User: What surface does this antibody Fv cover on its target, a stress responsive protein from Bacillota?
Target: MIRHVVCFRFKESEKSALGAAKELLLSMDGKVPSAKKIAVHLDELKSARSFDLMLEVWLEDFAALEEYQRDAYHAGTVKPFMHEKGETSVSMDFTE
Starting Fv: VH: DVQLKQSGSSLVQPSQSLSVTCTVSGFSLTSYGVHWVRQSPGKGLEWLGVIWGDGSTDYNAAFISRLSITKDNSKSQVFFKMNSLQARDTAIYYCARDLVGGGRDNAMGYWGQGTSVTVSS VL: DIQVTQTPSSLSASLGGKVTITCKTSQDIGHRMAWYQHKPGKGPRLLIHYSVVRLPGIPSRFSGSGSGRDYSFSISNLEPEDIATYYCLQWRGPFTFGGGTKLEIK

Here is the predicted structure of the unmutated complex.
């Protein structure tokens, strides 16, 4: 099992969309077959180095991660929205 | 390409039944829900019901007693039947597919051309 | 069932202007709001999914916002092609359209 983790910081003008972004990311559960589990959390501390939103996706292996990245709903609807609203993002991918 | 093609217009007498066939292409009926929606003069859009990929149905409570949605997955056809039509049922009837497969938590994304139904008095 | 109140029922606006349409729901729908454009002789066209997400090919002058029970849809830089009736749809349970807003451009 691998975990795909992405932290997003939204553009200042777009931070009102974080609640909708959380629901949109959670909607991938059951719609993106390769995603075994999805968790989304909004940052509460808001320190100088804090990001705004963390996405976690559990996948069987790195081949499943490729399927996730190419999935029509993720690539066609979810990812473009996150890119439009995002200022920056960082990611980690690891086996557990 | 995703397409939904509906059977043609109908002139229906009061108390008769309406039958509309939605023939789909570009996707499997086992993977997507197909909804029925009507647009009546003065009332706008009204959701009538859905048949899901697994064949289960959900209906608008106001129509459940006279509405039946079925399908034939092998023929890529969805069948809409509504009984006991009255003048207030005059509308354009549409079939529409879920935007995304694999679940029931999404809006309708692709629409048929519509079937104009007139219930004569 | 979840009731949807869409306002206004009609709008008249100038080319290049901006309009805003609102939908209020009887319950929190968790962003499960879509916005449709409907023109005579055609099926409805989905513009906005999950209250804020523009579908591919939808111009950026169309936008959605809101949360909980209160949702808004806006069109900026109005063009003649925007003459239509607009509807919101909630799908938290089961499926309910708003009453519609006729947009005219003068």
């Amino acid at each position: 099992m691998i975990r795909h983790v992405v932290c997003f910081r939204f553009k200042e003008s777009e931070k009102s969309a974080l609640g909708a972004a959380k629901e949109l990311l959670l909607s991938m559960d059951g719609k993106v077959p390769s995603a075994k589990k999805i968790a989304v959390h909004l940052d509460e501390l808001k320190s100088a180095r804090s990001f705004d939103l963390m996405l976690e996706v559990w996948l069987e292996d790195f081949a499943a991660l490729e399927e996730y990245q190419r999935d029509a709903y993720h690539a066609g609807t979810v990812k473009p929205f996150m890119h439009e609203k995002g200022e920056t993002s960082v990611s980690m991918d690891f086996t557990e | 390409d995703v397409q939904l093609k509906q059977s043609g217009s109908s002139l229906v007498q009061p108390s008769q039944s309406l039958s509309v066939t939605c023939t789909v292409s570009g996707f499997s009926l086992t993977s997507y829900g197909v909804h029925w929606v009507r647009q009546s003069p003065g009332k706008g859009l009204e959701w009538l019901g859905v048949i899901w990929g697994d064949g289960s149905t959900d209906y608008n409570a106001a129509f459940i007693s006279r509405l039946s949605i079925t399908k034939d997955n092998s023929k890529s056809q969805v069948f809409f039947k509504m009984n006991s039509l009255q003048a207030r049922d005059t509308a354009i009837y549409y079939c529409a597919r879920d935007l995304v497969g694999g679940g029931r938590d999404n809006a309708m994304g692709y629409w048929g051309q519509g079937t104009s139904v007139t219930v004569s008095s | 069932d979840i009731q949807v109140t869409q306002t206004p029922s009609s709008l008249s606006a100038s080319l290049g202007g901006k309009v805003t349409i609102t939908c209020k729901t009887s319950q929190d729908i968790g962003h499960r709001m879509a916005w449709y454009q409907h023109k005579p002789g055609k099926g409805p066209r989905l513009l906005i999914h999950y209250s804020v997400v523009r579908l591919p090919g939808i111009p950026s002058r169309f936008s959605g916002s809101g949360s909980g029970r209160d949702y808004s849809f806006s069109i900026s830089n109005l063009e003649p092609e925007d003459i239509a009736t607009y509807y919101c749809l909630q799908w938290r349970g089961p499926f309910t359209f708003g009453g519609g807003t006729k947009l005219e451009i003068k």

Reply: It covers a mostly helical patch. The light chain meets G19, A20, E23, L24, S27, F81 and E84, while the heavy chain's CDR-H3 reaches Y73 and the loop residue K31. Target residues have no prefix, H: and L: mark the heavy and light chains, and numbering runs sequentially along each. All structures and outcomes here are computed, with each verdict predicted from a score for the modelled interface rather than measured.

User: Taking the starting Fv as the baseline, what does L:Y50R do?

Reply: L:Y50, in CDR-L2, rests against E23, L24 and S27. The mutant is far inferior by the score, and no reliable pose emerges. Arginine could in principle pair with E23, but it probably cannot replace the ring's broad, flat surface.

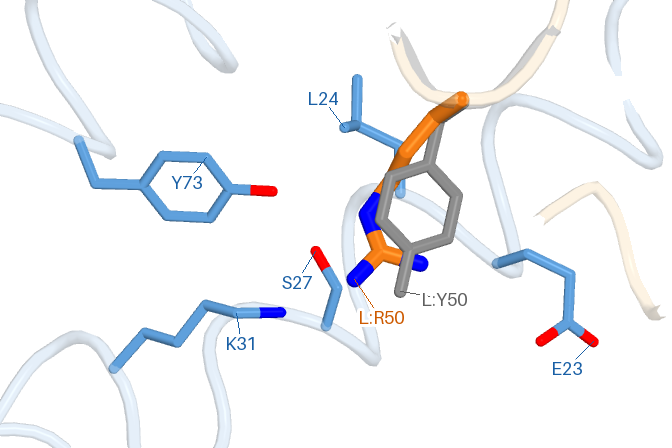
L:Y50R is overlaid on the baseline pose near E23, L24 and S27, with the old side chain gray, the new one orange and target residues blue. Each close-up shows one of several predicted models, with close polar atoms joined by dashes; a bond that most other predictions lack is treated as absent in the text.

User: What about H:V100L?

Reply: This CDR-H3 valine lies against K31 and Y73. By the score, leucine is much inferior, leaving the binder's placement uncertain. Both residues are hydrophobic, so the longer side chain may simply not fit.

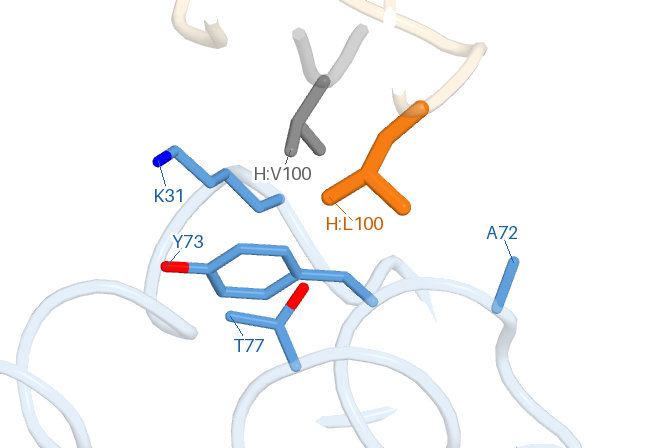
H:V100L is shown with K31, Y73 and T77.

User: And the same substitution in CDR-L2, L:V52L?

Reply: L:V52 touches A20 and F81. The score marks this mutant as greatly inferior, with no dependable model of the complex. The space between those target residues may only suit a compact side chain.

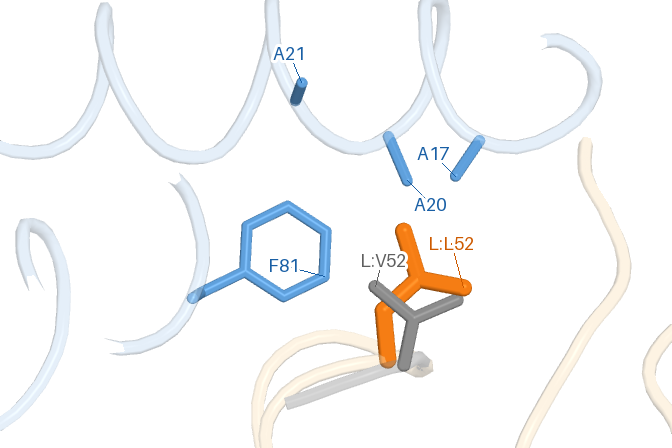
L:V52L is overlaid on the baseline pose beside A20 and F81.

User: How does L:H31E fare?

Reply: L:H31, in CDR-L1, covers G19 and A20 and hydrogen bonds to the A20 backbone. Glutamate proves far inferior by the score, and the pose is unresolved. It lacks the ring, normally cannot donate a hydrogen bond, and would bring negative charge near E23, any of which could contribute.

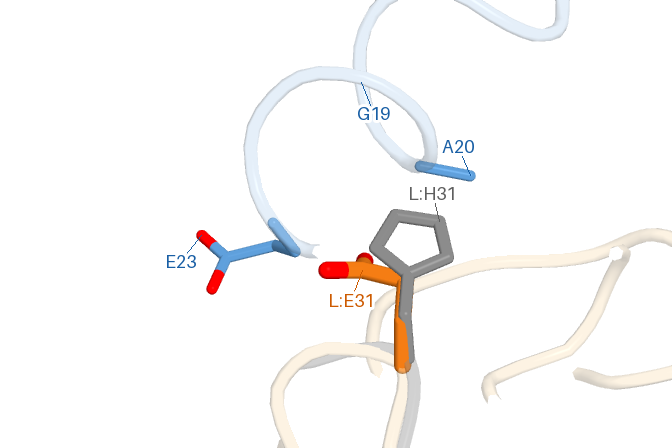
L:H31E is overlaid on the baseline pose with G19, A20 and E23.

User: What happens with L:S51H?

Reply: This CDR-L2 serine only grazes A20. The mutant is inferior by a wide margin in the score and has no trustworthy pose. A ring may crowd the helix or the binder's own loop where a serine fits.

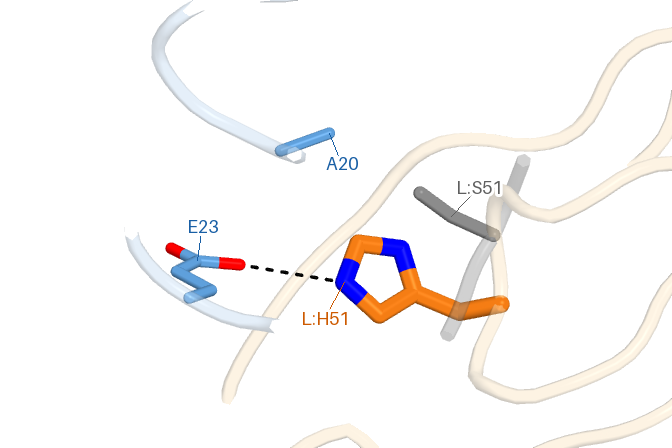
L:S51H is shown with A20 and E23.

User: And L:G30H?

Reply: L:G30, in CDR-L1, just brushes E23. The mutant is superior by the score and becomes the baseline. Histidine makes equally faint contact with E23, so the contacts do not explain the gain.

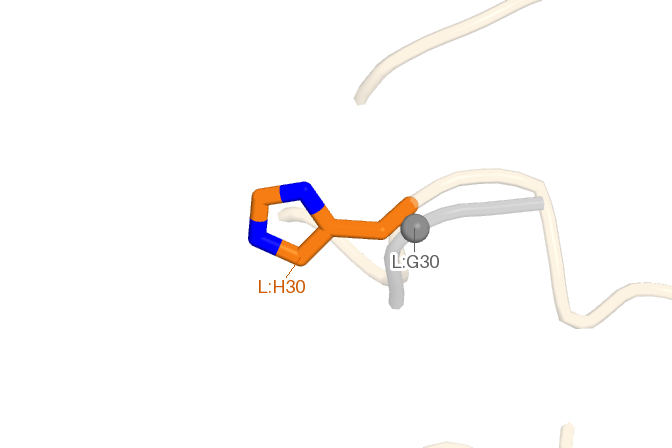
L:G30H is shown with no target residue near enough to draw.

User: What does L:H49E/L:Y50E/L:S51M do?

Reply: Framework residue L:H49 skims Y73, L:Y50 lies on E23, L24 and S27, and L:S51 grazes A20. Together the substitutions are far inferior by the score, yielding no credible pose. Losing the ring and adding acids near E23 are plausible causes, but the three effects cannot be separated.

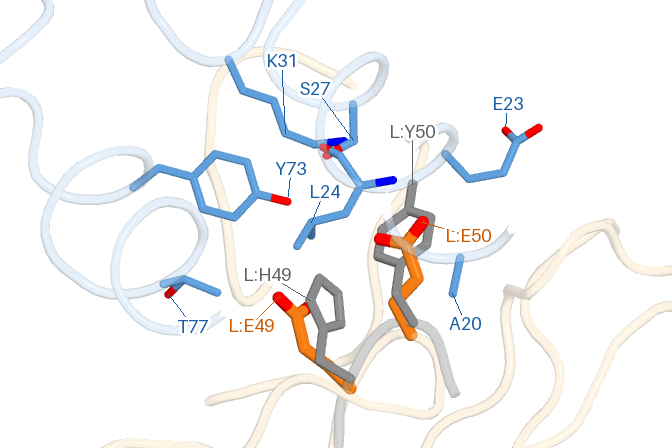
L:H49E and L:Y50E are overlaid on the baseline pose near E23, L24, S27 and Y73.

User: How about L:Y50W?

Reply: The baseline still has tyrosine against E23, L24 and S27. The score rates tryptophan superior, so it is carried forward. It meets the same three residues, and its larger ring system probably covers that stretch of helix more fully.

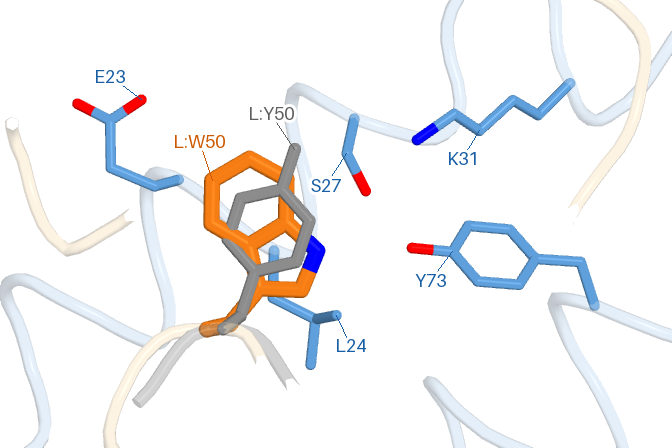
L:Y50W is shown with E23, L24 and S27.

User: From there, what does L:W50R give?

Reply: It replaces the tryptophan now lying across E23, L24 and S27. The result is much inferior by the score, without a settled pose. Arginine has now cost ground against both aromatics, suggesting that a ring matters more here than a charge complementary to E23.

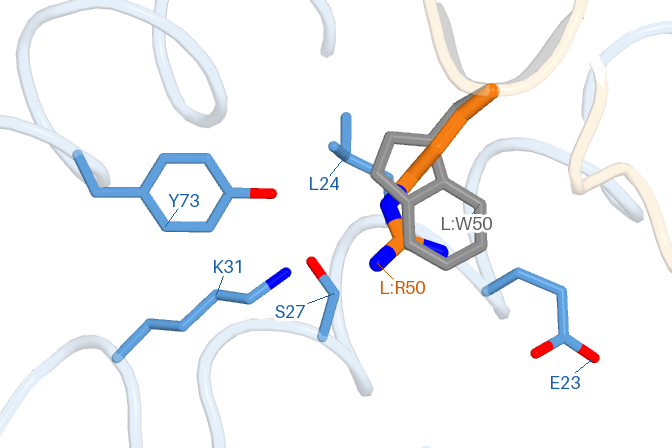
L:W50R is overlaid on the baseline pose beside E23, L24 and S27.

User: And L:V52E?

Reply: In this baseline, L:V52 leans on F81. Judged by the score, glutamate is far inferior, and the binder cannot be placed reliably. Burying a charge against phenylalanine is likely costly, and glutamate, like leucine, is longer than valine.

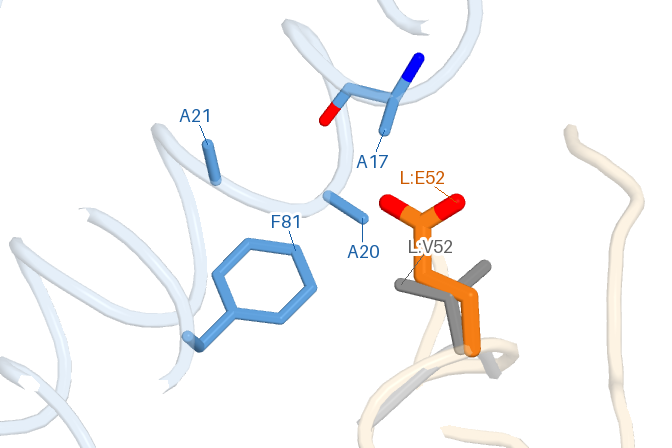
L:V52E is overlaid on the baseline pose near A20 and F81.

User: What about H:G101S?

Reply: This CDR-H3 glycine makes only glancing contact with the target's G30 and K31. The mutant is about level by the score, so the baseline keeps glycine. Serine touches the same pair just as lightly, apparently adding little useful surface.

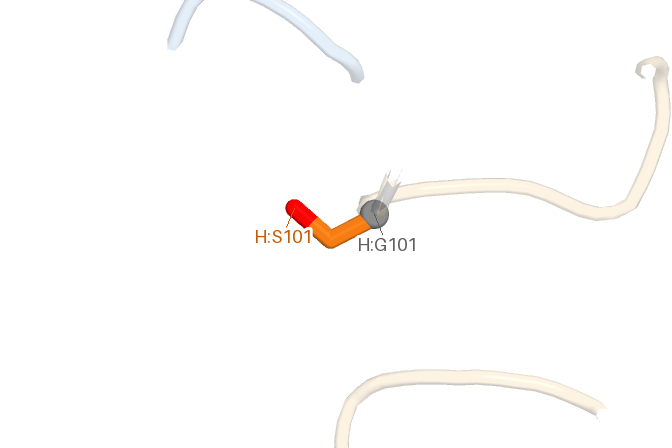
H:G101S is shown with no target residue within drawing range.

User: How does H:V100P/H:G101V/L:L55P turn out?

Reply: H:V100 contacts K31 and Y73, H:G101 brushes G30 and K31, and L:L55 in CDR-L2 has no persistent target contact. This combination is superior by the score, and all three substitutions enter the baseline.

H:P100 now sits on Y73 and T77, while H:V101 takes over K31 and Y73. L:P55 still makes no lasting contact. Elsewhere, L:H30 settles against E23 and L:V53 loses L24. Two compact nonpolar residues may cover this patch better than one, and proline may stiffen the loop, but no single substitution can be credited.

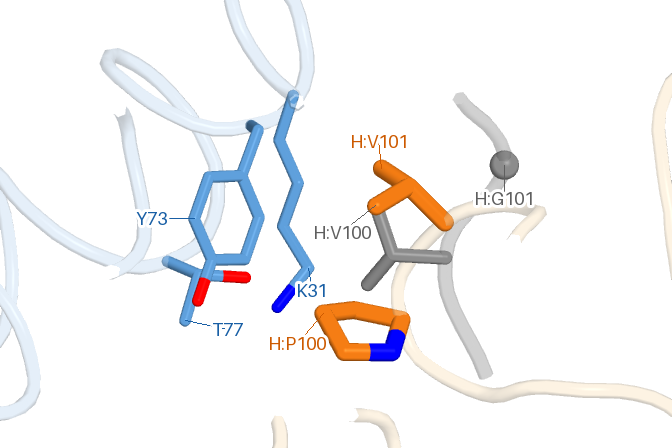
H:V100P/H:G101V is shown near K31, Y73 and T77, with the old binder overlaid on the new pose.

User: What does L:H31N do?

Reply: L:H31 now touches G19, A20 and E23 and keeps its hydrogen bond to the A20 backbone. Asparagine comes out far inferior by the score, with no convincing pose. It is neutral and can donate hydrogen bonds, so charge alone is unlikely to explain both this result and glutamate's. Histidine's ring shape and reach probably matter.

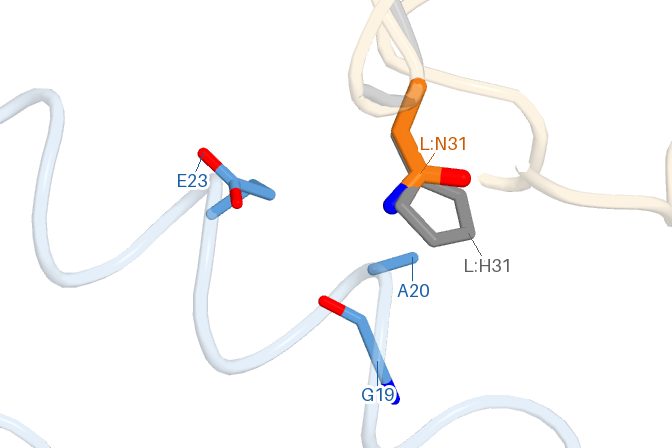
L:H31N is overlaid on the baseline pose with G19, A20 and E23.

User: And H:L99Y?

Reply: H:L99, in CDR-H3, has no consistent contact with the target. By the score the mutant is superior, making it the new baseline. Tyrosine has no such contact either. It might support the loop's shape, but the contacts leave the gain unexplained.

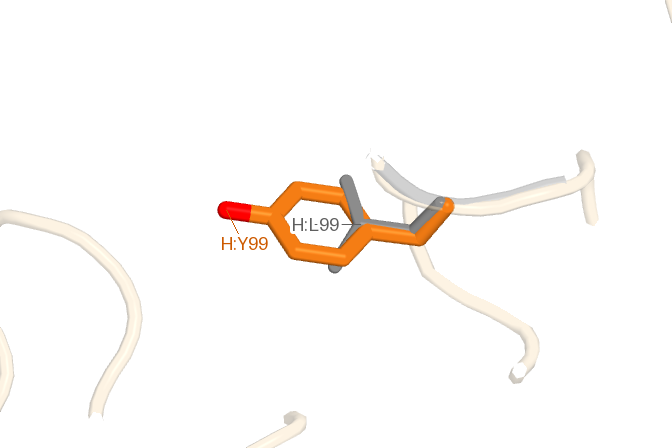
H:L99Y is shown with no target residue close enough to include.

User: What comes of L:S51R/L:V52P/L:V53T?

Reply: L:S51 grazes A20, L:V52 touches A20 and F81, and L:V53 rests on F81. The score finds this mutant greatly inferior, and its pose is uncertain. Arginine could crowd the helix, proline could distort CDR-L2, and threonine adds polarity beside F81, though their individual effects are unknown.

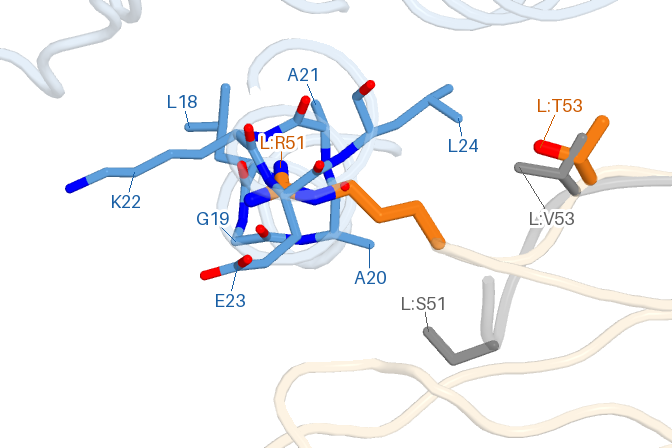
L:S51R and L:V53T are overlaid on the baseline pose near A20, E23 and L24.

User: Which design is best overall?

Reply: It is the one carrying H:L99Y/H:V100P/H:G101V/L:G30H/L:Y50W/L:L55P. It is far superior to the starting Fv by the score, and its interface is predicted with confidence, although real binding remains unknown.
Final Fv: VH: DVQLKQSGSSLVQPSQSLSVTCTVSGFSLTSYGVHWVRQSPGKGLEWLGVIWGDGSTDYNAAFISRLSITKDNSKSQVFFKMNSLQARDTAIYYCARDYPVGGRDNAMGYWGQGTSVTVSS VL: DIQVTQTPSSLSASLGGKVTITCKTSQDIHHRMAWYQHKPGKGPRLLIHWSVVRPPGIPSRFSGSGSGRDYSFSISNLEPEDIATYYCLQWRGPFTFGGGTKLEIK

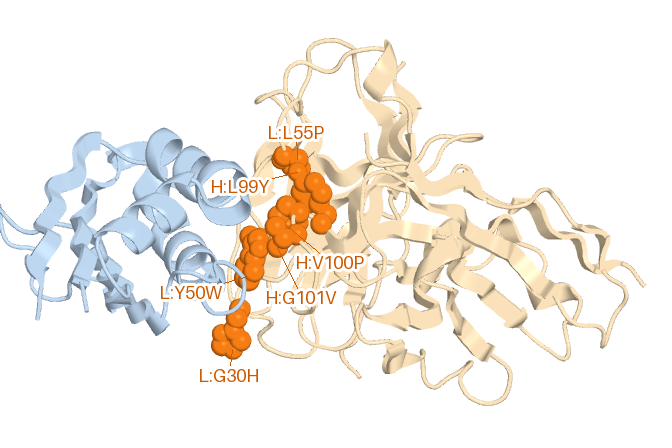
The final complex has the target in pale blue, the binder in pale orange and the side chains that differ from the start as orange spheres.

User: So what does this target want from a binder?

Reply: The predictions favor an aromatic at L:50, tryptophan over tyrosine, across E23, L24 and S27. They favor histidine at L:31, covering G19, A20 and E23 and hydrogen bonding to the A20 backbone, along with a small serine at L:51 and valines at L:52 and L:53 against F81. Salt bridges from L:R32 to E23 and L:R54 to E84 appear in both the starting and final models, though neither arginine is tested by substitution.

In CDR-H3, they favor compact nonpolar residues over K31, Y73 and T77, with the caveat that H:P100 and H:V101 arrive together with L:P55. H:D105 and H:N106 add hydrogen bonds to K31. L:H30 and H:Y99 are also preferred, for less clear reasons.

The predictions argue against charged residues at L:50, glutamate or asparagine at L:31, bulk at L:51, longer side chains at L:52, and leucine at H:100.